# Recognition of a nematode profilin by a helical minibinder

A tyrosine near the C-terminus was the landmark of this site on profilin from Rhabditida, a member of a family of small actin-binding proteins. Its ring lay where the target's first and last helices ran side by side, and an 85-residue minibinder was modelled across both. All the structures and binding effects described here were predicted by computation, and none was measured in a laboratory.

Target sequence: MSGWNAYIDNLMSSSDGIKKAAIIGYPDASVWAHSEGAALFNVIEPELKKFASLFDNINAVPSTGADLEGIHYIVPRIDENLIFGKKDKSGFFAAKTKSVILIAIYEGENAVGSEVRSAVEKLAEYLTDSGY

Starting binder: SLSEKEREIMRKQREKAMKKEPKRLKRFLRRQAARMNGEEEVDENAEVSEEEIERIMLTDSYRIFLEMNGIPYAPEMEEAMKRHQ

Predicted structure:
């Protein structure tokens, strides 16, 4: 059944600025769900494996940046288990729980980014409380 | 087919959700309706019919939406959900 698609739906409904989303397993980077249709998250398996490994040494990530969908993002900020990437007017927030990494790609100004961060952190907290 | 008691429970639950998270609920319903209709894009101005809303409210996605937003999910809804899956 599409239970993990429900979390994608909830991320996508949290802000008009969220354009794509994915949930991948940690540490194996297996794809558990991703947005589809016009909001298709372009799965690039070698890239996602590298992306998941960023959480193994998160303090180093601001110096290297991050790649998603073939796009390179600078990483101006990290927090415990959270990576913020930025490219022009687009960005992402990614949060790691014990079992998964949540990724939301958005477009918009700082206020939109704050809304997206809140949505990603809220889902991460919910999944953590559910044992993931 | 939903009973009148089930419809009343759904109406009250939807009312609580609309008071607490009106923008998120409207976006959620529009996205779910588009998904049910096989549409690739979500029309942000689309009206979601009462029939569509009732079908959406019987899904796991809706239960998760309520839980994530701190809105109680009536136990009676789980039985209805099983009957209508």
């Amino acid at each position: 059944m599409s239970g993990w698609n429900a979390y994608i739906d909830n991320l996508m409904s949290s802000s008009d600025g969220i354009k794509k989303a994915a949930i991948i397993g940690y540490p194996d980077a297996s794809v558990w769900a991703h947005s589809e249709g016009a909001a298709l998250f372009n799965v690039i398996e070698p890239e996602l494996k590298k992306f998941a490994s960023l959480f193994d040494n998160i303090n180093a990530v601001p110096s290297t940046g991050a790649d998603l969908e073939g796009i390179h993002y600078i990483v101006p900020r990290i927090d415990e288990n959270l990576i913020f990437g930025k490219k022009d007017k687009s960005g992402f927030f990614a949060a790691k729980t014990k079992s998964v990494i949540l990724i939301a790609i958005y477009e918009g100004e700082n206020a939109v980014g704050s809304e997206v961060r809140s949505a990603v952190e809220k889902l991460a907290e919910y999944l953590t409380d559910s044992g993931y | 087919s939903l009973s009148e008691k089930e419809r009343e429970i759904m109406r009250k639950q939807r009312e609580k959700a609309m008071k607490k998270e009106p923008k998120r609920l409207k976006r959620f319903l529009r996205r779910q309706a588009a998904r049910m209709n096989g549409e690739e894009e979500v029309d942000e101005n689309a009206e979601v019919s009462e029939e569509e809303i009732e079908r959406i409210m019987l899904t796991d996605s809706y239960r998760i939406f309520l839980e994530m937003n701190g809105i109680p999910y009536a136990p009676e809804m789980e039985e209805a959900m099983k009957r209508h899956q």

From helix 4 of the binder, I64, F65, E67 and M68 covered a patch formed by target Y7, N10, L123 and Y126. Helix 2 met a more polar stretch, where binder R27 and R35 formed salt bridges with target D16 and D9, respectively. Each variant carried a single replacement and was compared with the baseline, the best design up to that point.

## Helix 4 against the target's terminal helices

With I to V at position 64, binding was expected to increase relative to the starting design. The isoleucine had rested against target Y7, whereas valine reached both A6 and Y7, and nearby binder S61 gained a hydrogen bond to target D9. Valine keeps the branch next to the backbone but is one carbon smaller, which may have let helix 4 settle more comfortably. This variant became the baseline.

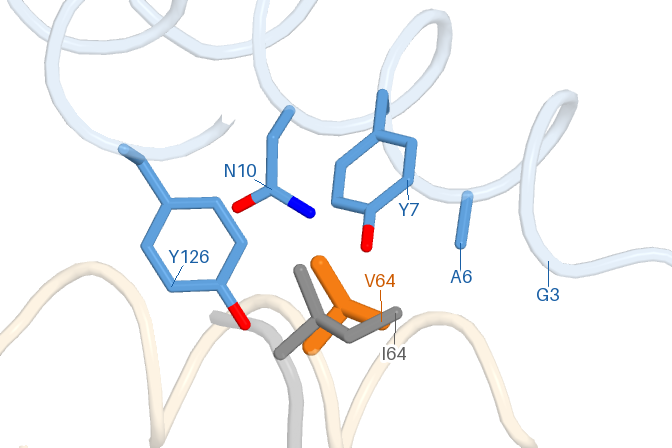
I to V at position 64, with the old side chain in gray, the new one in orange and target G3, A6, Y7, N10 and Y126 in blue. These views use one predicted model apiece and draw its polar contacts as dashes; a bond that most other predictions lack is treated as absent in the text.

For D to F at position 60, the predicted consequence for complex formation was no real difference. The aspartate on helix 4 had only grazed target S2, G3 and A6, while the ring lay against G3 and A6. Other contacts were traded, with binder V64 gaining target N10 but losing A6, so the gains and losses may have cancelled. D60 was retained.

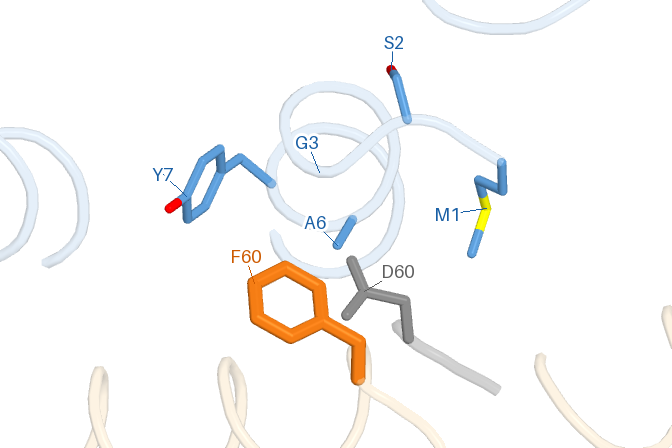
D to F at position 60, beside target S2, G3, A6 and Y7.

What happened to modelled binding with M to F at position 68 was that it went down. From helix 4, methionine had nestled against target N10, L123 and Y126, with a backbone hydrogen bond to K122. Phenylalanine kept all of this and also leaned on K122, so the contacts alone did not explain the loss. A broad, rigid ring may have fitted the space poorly, and it was not kept.

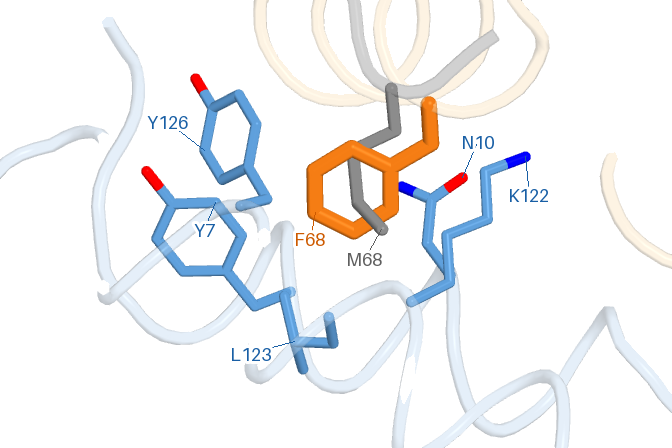
M to F at position 68, among target Y7, N10, K122, L123 and Y126.

After S to R at position 61, the computed interface was plausibly as stable as before. This helix 4 serine had touched target A6 and D9 and hydrogen-bonded to D9. Arginine formed a salt bridge with D9, but binder R35 lost its own bridge to that carboxylate. One arginine apparently just took over from another, and the baseline kept S61.

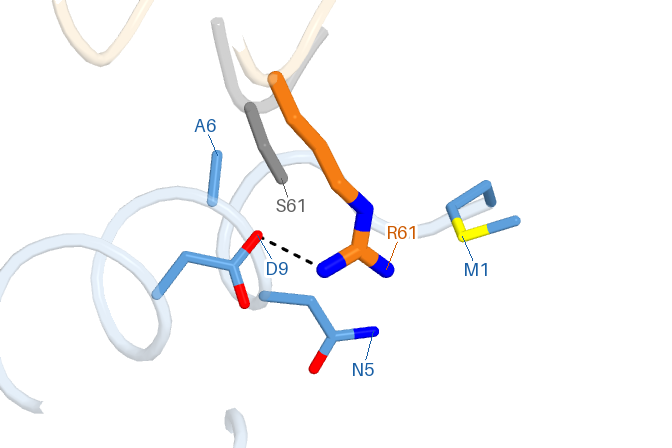
S to R at position 61, near target N5, A6 and D9.

With F to Y at position 65 in place, the binder's hold was predicted to stay about the same. Both rings lay against target N10 from helix 4, and the added hydroxyl found no partner on the target. Phenylalanine stayed.

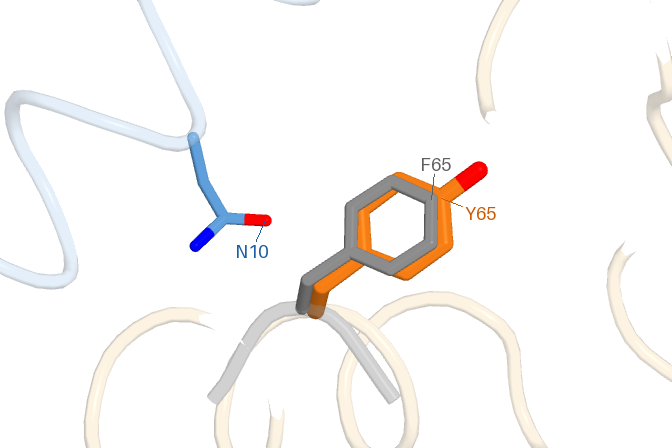
F to Y at position 65, next to target N10.

When the binder acquired M to Q at position 68, the modelled complex became far less stable. Glutamine still touched target N10, L123 and Y126, but the backbone hydrogen bond to K122 disappeared. Although close to methionine in length, glutamine ends in a polar amide, which probably gave up water beside the target's leucine and tyrosine without adequate compensation. The variant was set aside.

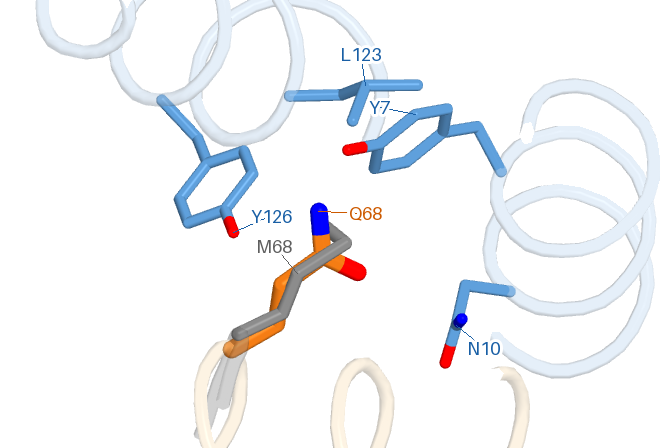
M to Q at position 68, among target Y7, N10, L123 and Y126.

## The arginines of helix 2 and the contact face of helix 4

Once R to S at position 27 was introduced, binding was expected to decrease relative to the baseline. The arginine had stretched from helix 2 along target residues S13 to D16, hydrogen-bonding to the backbone of S13 and S14 and pairing with the charge of D16. Serine made no lasting contact, presumably being too short to span the gap. R27 was retained.

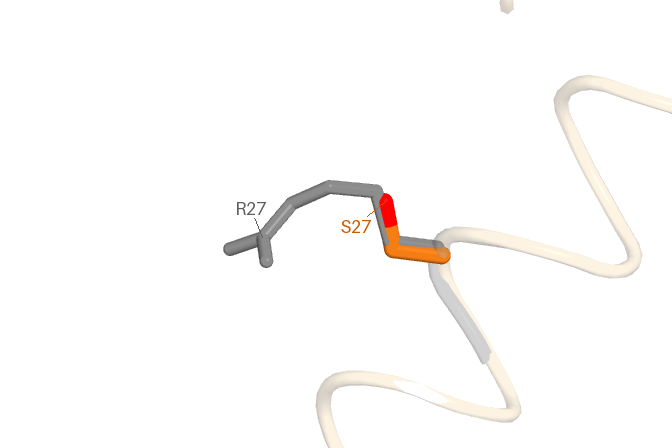
R to S at position 27, with the old binder laid onto the new pose and no target residue close enough to be drawn.

The replacement of M to L at position 68 had a large predicted consequence for complex formation: a gain. Leucine made the same contacts as methionine, against target N10, L123 and Y126, and kept the backbone hydrogen bond to K122. Elsewhere, binder R27 gained a salt bridge with target E115, binder R31 a hydrogen bond to the backbone of target M12, and binder S61 a backbone hydrogen bond to target N10. Leucine is nonpolar, less flexible than methionine and smaller than phenylalanine, so it may have seated the whole binder better. It joined V64 in the baseline.

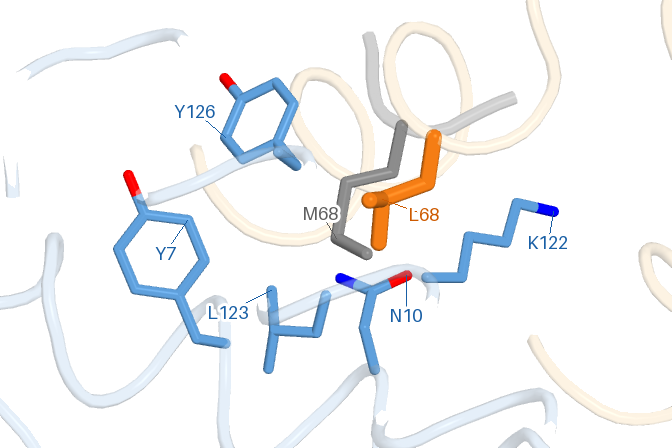
M to L at position 68, among target Y7, N10, K122, L123 and Y126.

With V to N at position 64, predicted binding went down sharply. In this baseline valine touched target A6, Y7 and N10. Asparagine kept only A6 and Y7, and binder S61 no longer pressed against target D9. An amide was probably a poor substitute for a compact, branched side chain against a methyl group and an aromatic ring. V64 stayed.

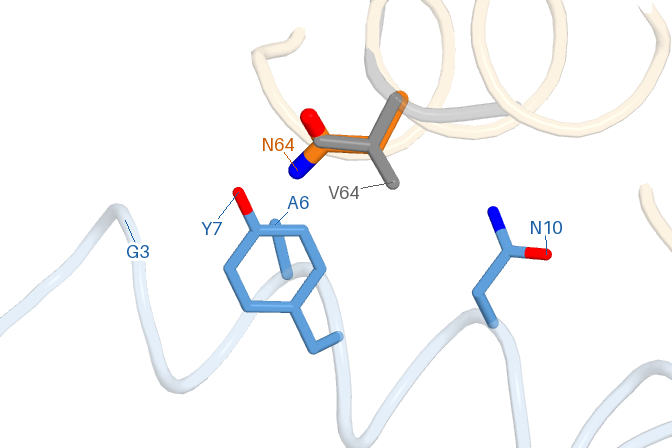
V to N at position 64, beside target G3, A6, Y7 and N10.

The modelled interface after R to L at position 31 was plausibly less stable. Leucine preserved the contact between helix 2 and target M12 and S13, but it could not reproduce the arginine's hydrogen bond to the M12 backbone or its salt bridge with D16. Binder V64 also lost touch with target N10. Covering this polar surface was apparently not enough, and R31 was kept.

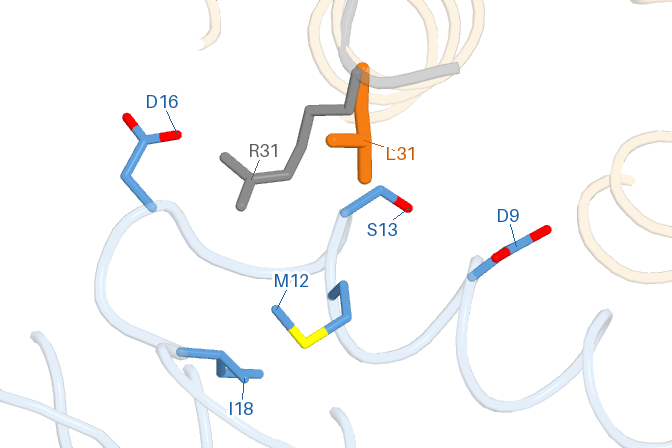
R to L at position 31, near target D9, M12, S13 and D16.

## The polar flanks of helix 4

With S to D at position 61 present, the binder's hold was predicted to loosen. Serine's hydrogen bonds to target D9 and N10 vanished, leaving only the contact with A6. The binder shifted, bringing its F28 against target D9 and N10 while its R27 lost the salt bridge with target E115. Repulsion between the new carboxylate and target D9 was a likely cause, consistent with the earlier tolerance of arginine here. S61 remained.

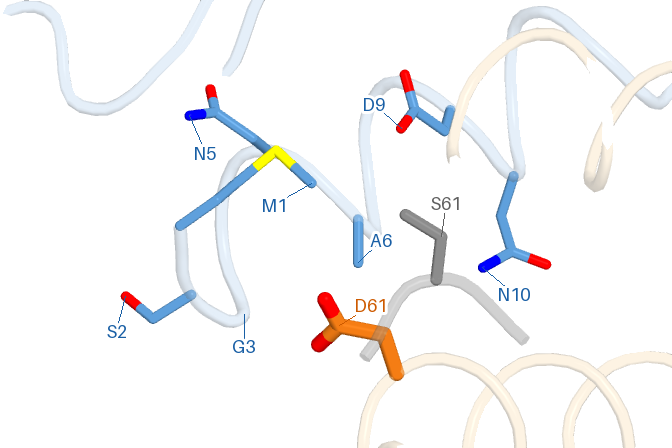
S to D at position 61, near target N5, A6, D9 and N10.

On acquiring E to L at position 67, the binder formed a complex computed to be less stable. Glutamate had both lain against target Y126 and hydrogen-bonded to it, whereas leucine could only do the first. The binder moved here too, and its R24 took over contacts with target S14 from its R27. The hydrogen bond to the tyrosine may have helped to fix the orientation, and the leucine was not adopted.

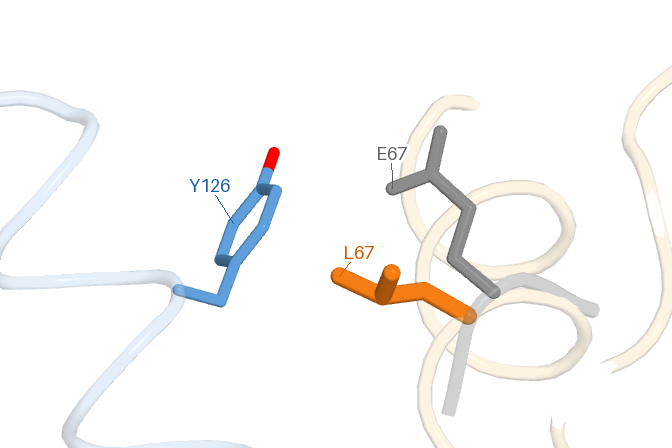
E to L at position 67 beside target Y126, with the old binder laid onto the new pose.

For the variant with D to S at position 60, binding was expected to stay level with the baseline. Aspartate had brushed target S2 and A6, and serine merely brushed A6. Together with the phenylalanine result, this suggested a peripheral position where neither size nor charge mattered much. The baseline was unchanged.

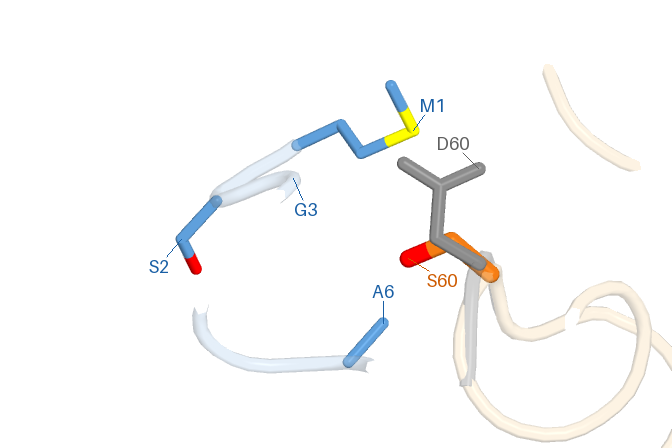
D to S at position 60, beside target M1, S2, G3 and A6.

## The side chains facing target S13, Y7 and Y126

For F to L at position 28, the predicted consequence for complex formation was a gain. Both side chains rested on target S13 from helix 2, and the differences lay around them. Binder R24 came against target S14 and hydrogen-bonded to its backbone, while binder R27, R31 and V64 gave up some contact with target S14, M12 and N10, respectively. This exchange did not clearly explain the gain, although the smaller side chain may have fitted more easily over the serine. L28 was carried forward with V64 and L68.

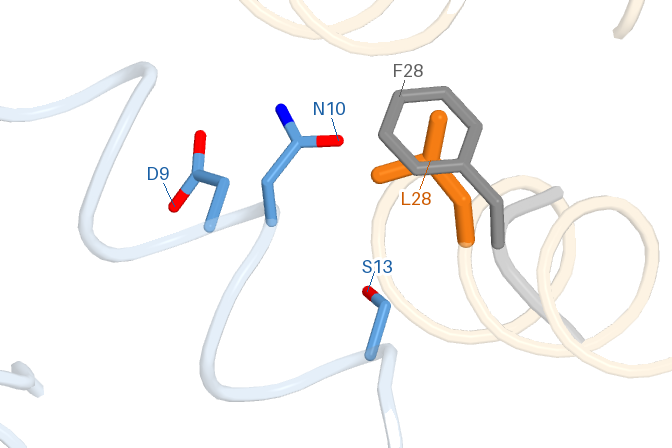
F to L at position 28, near target D9, N10 and S13.

What E to Q at position 67 did to computed binding was to leave it about where it was. Like glutamate, glutamine lay against target Y126 and hydrogen-bonded to it. Set beside the loss with leucine, this implied that the hydrogen bond mattered more than the negative charge. The baseline kept E67.

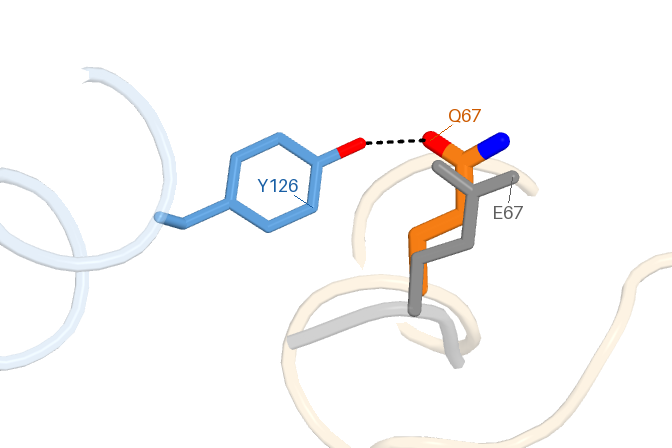
E to Q at position 67, next to target Y126.

After V to T at position 64, the predicted interface was plausibly as stable as the baseline's. Threonine kept the contacts with target A6 and Y7, although binder R24 lost its hydrogen bond to the backbone of target S14. Threonine is polar but shaped almost like valine, so the contrast with asparagine suggested that a small, branched shape was the main requirement. V64 was retained.

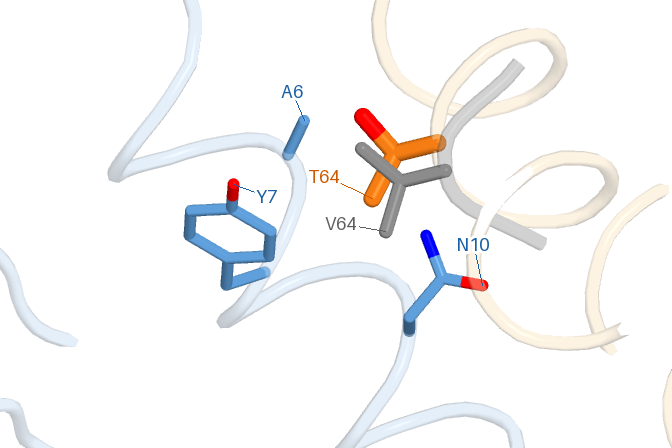
V to T at position 64, beside target A6, Y7 and N10.

Given L to F at position 68, the binder's hold on the target was expected to loosen. The ring added target Y7 and K122 to the surface that leucine had covered, but the backbone hydrogen bond to K122 was lost. Binder N69 also lost its hydrogen bond to that lysine, and binder E67 no longer lay against target Y126. The extra bulk seemed to disturb its neighbours, and L68 stayed.

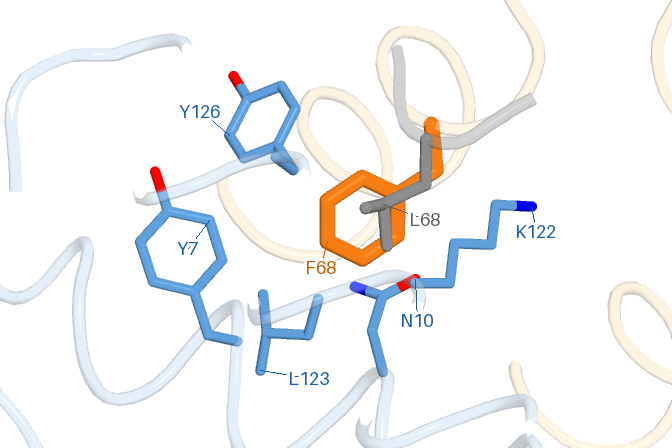
L to F at position 68, among target Y7, N10, K122, L123 and Y126.

When the binder took on L to E at position 28, the complex was predicted to be far less stable. Glutamate exchanged leucine's close contact with target S13 for a hydrogen bond. Meanwhile, binder S61 lost its backbone hydrogen bond to target N10, and binder E67 ceased to rest on target Y126. The new bond probably could not repay the cost of confining a negative charge in the interface near target D9. The replacement was discarded.

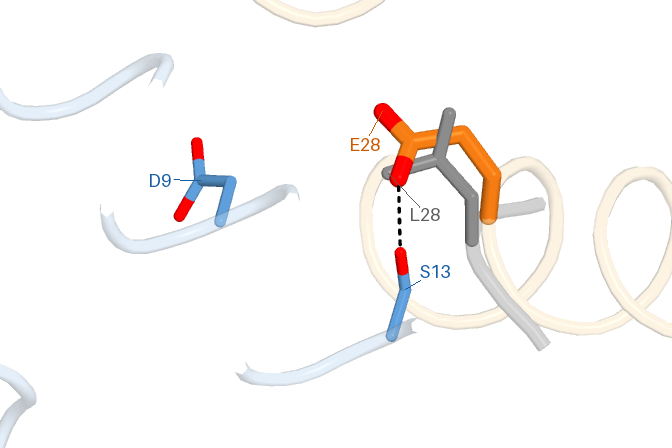
L to E at position 28, near target D9 and S13.

## The assembled interface

The best design combined F to L at position 28, I to V at position 64 and M to L at position 68. It was predicted to bind far better than the starting design, and its interface was modelled with confidence.

Final binder: SLSEKEREIMRKQREKAMKKEPKRLKRLLRRQAARMNGEEEVDENAEVSEEEIERIMLTDSYRVFLELNGIPYAPEMEEAMKRHQ

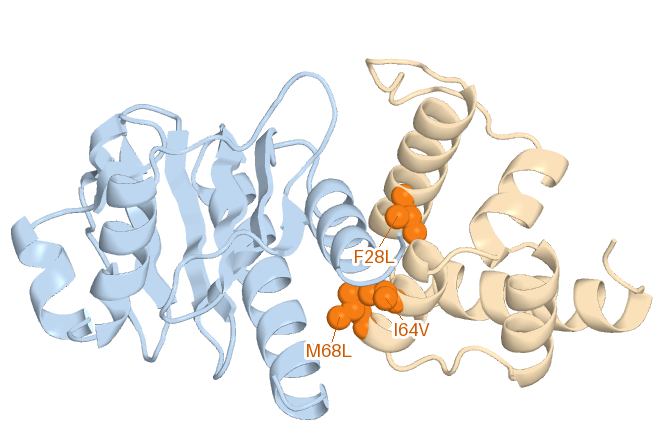
The whole final complex, with the target in pale blue, the binder in pale orange and the side chains that differ from the start as orange spheres.

## What this profilin asked of a binder

The predictions favored compact aliphatic side chains at the main packing positions. Leucine was preferred at binder position 68, against target N10, L123 and Y126, and at position 28, over target S13. Position 64, against target A6 and Y7, called for a small branched residue, either valine or threonine.

Around these, the predictions favored keeping polar partners: arginine at binder positions 27 and 31 for the target's backbone and acidic side chain between M12 and D16, and glutamate or glutamine at position 67 to hydrogen-bond with target Y126. Position 61, facing target D9, accepted serine or arginine. Positions 60 and 65 were indifferent to the replacements tried.

The models disfavored aromatic rings at binder positions 28 and 68, amides at 64 and 68, and acidic residues at 28 and 61, near target D9. On this surface, a well-matched shape appeared to count for more than touching additional residues.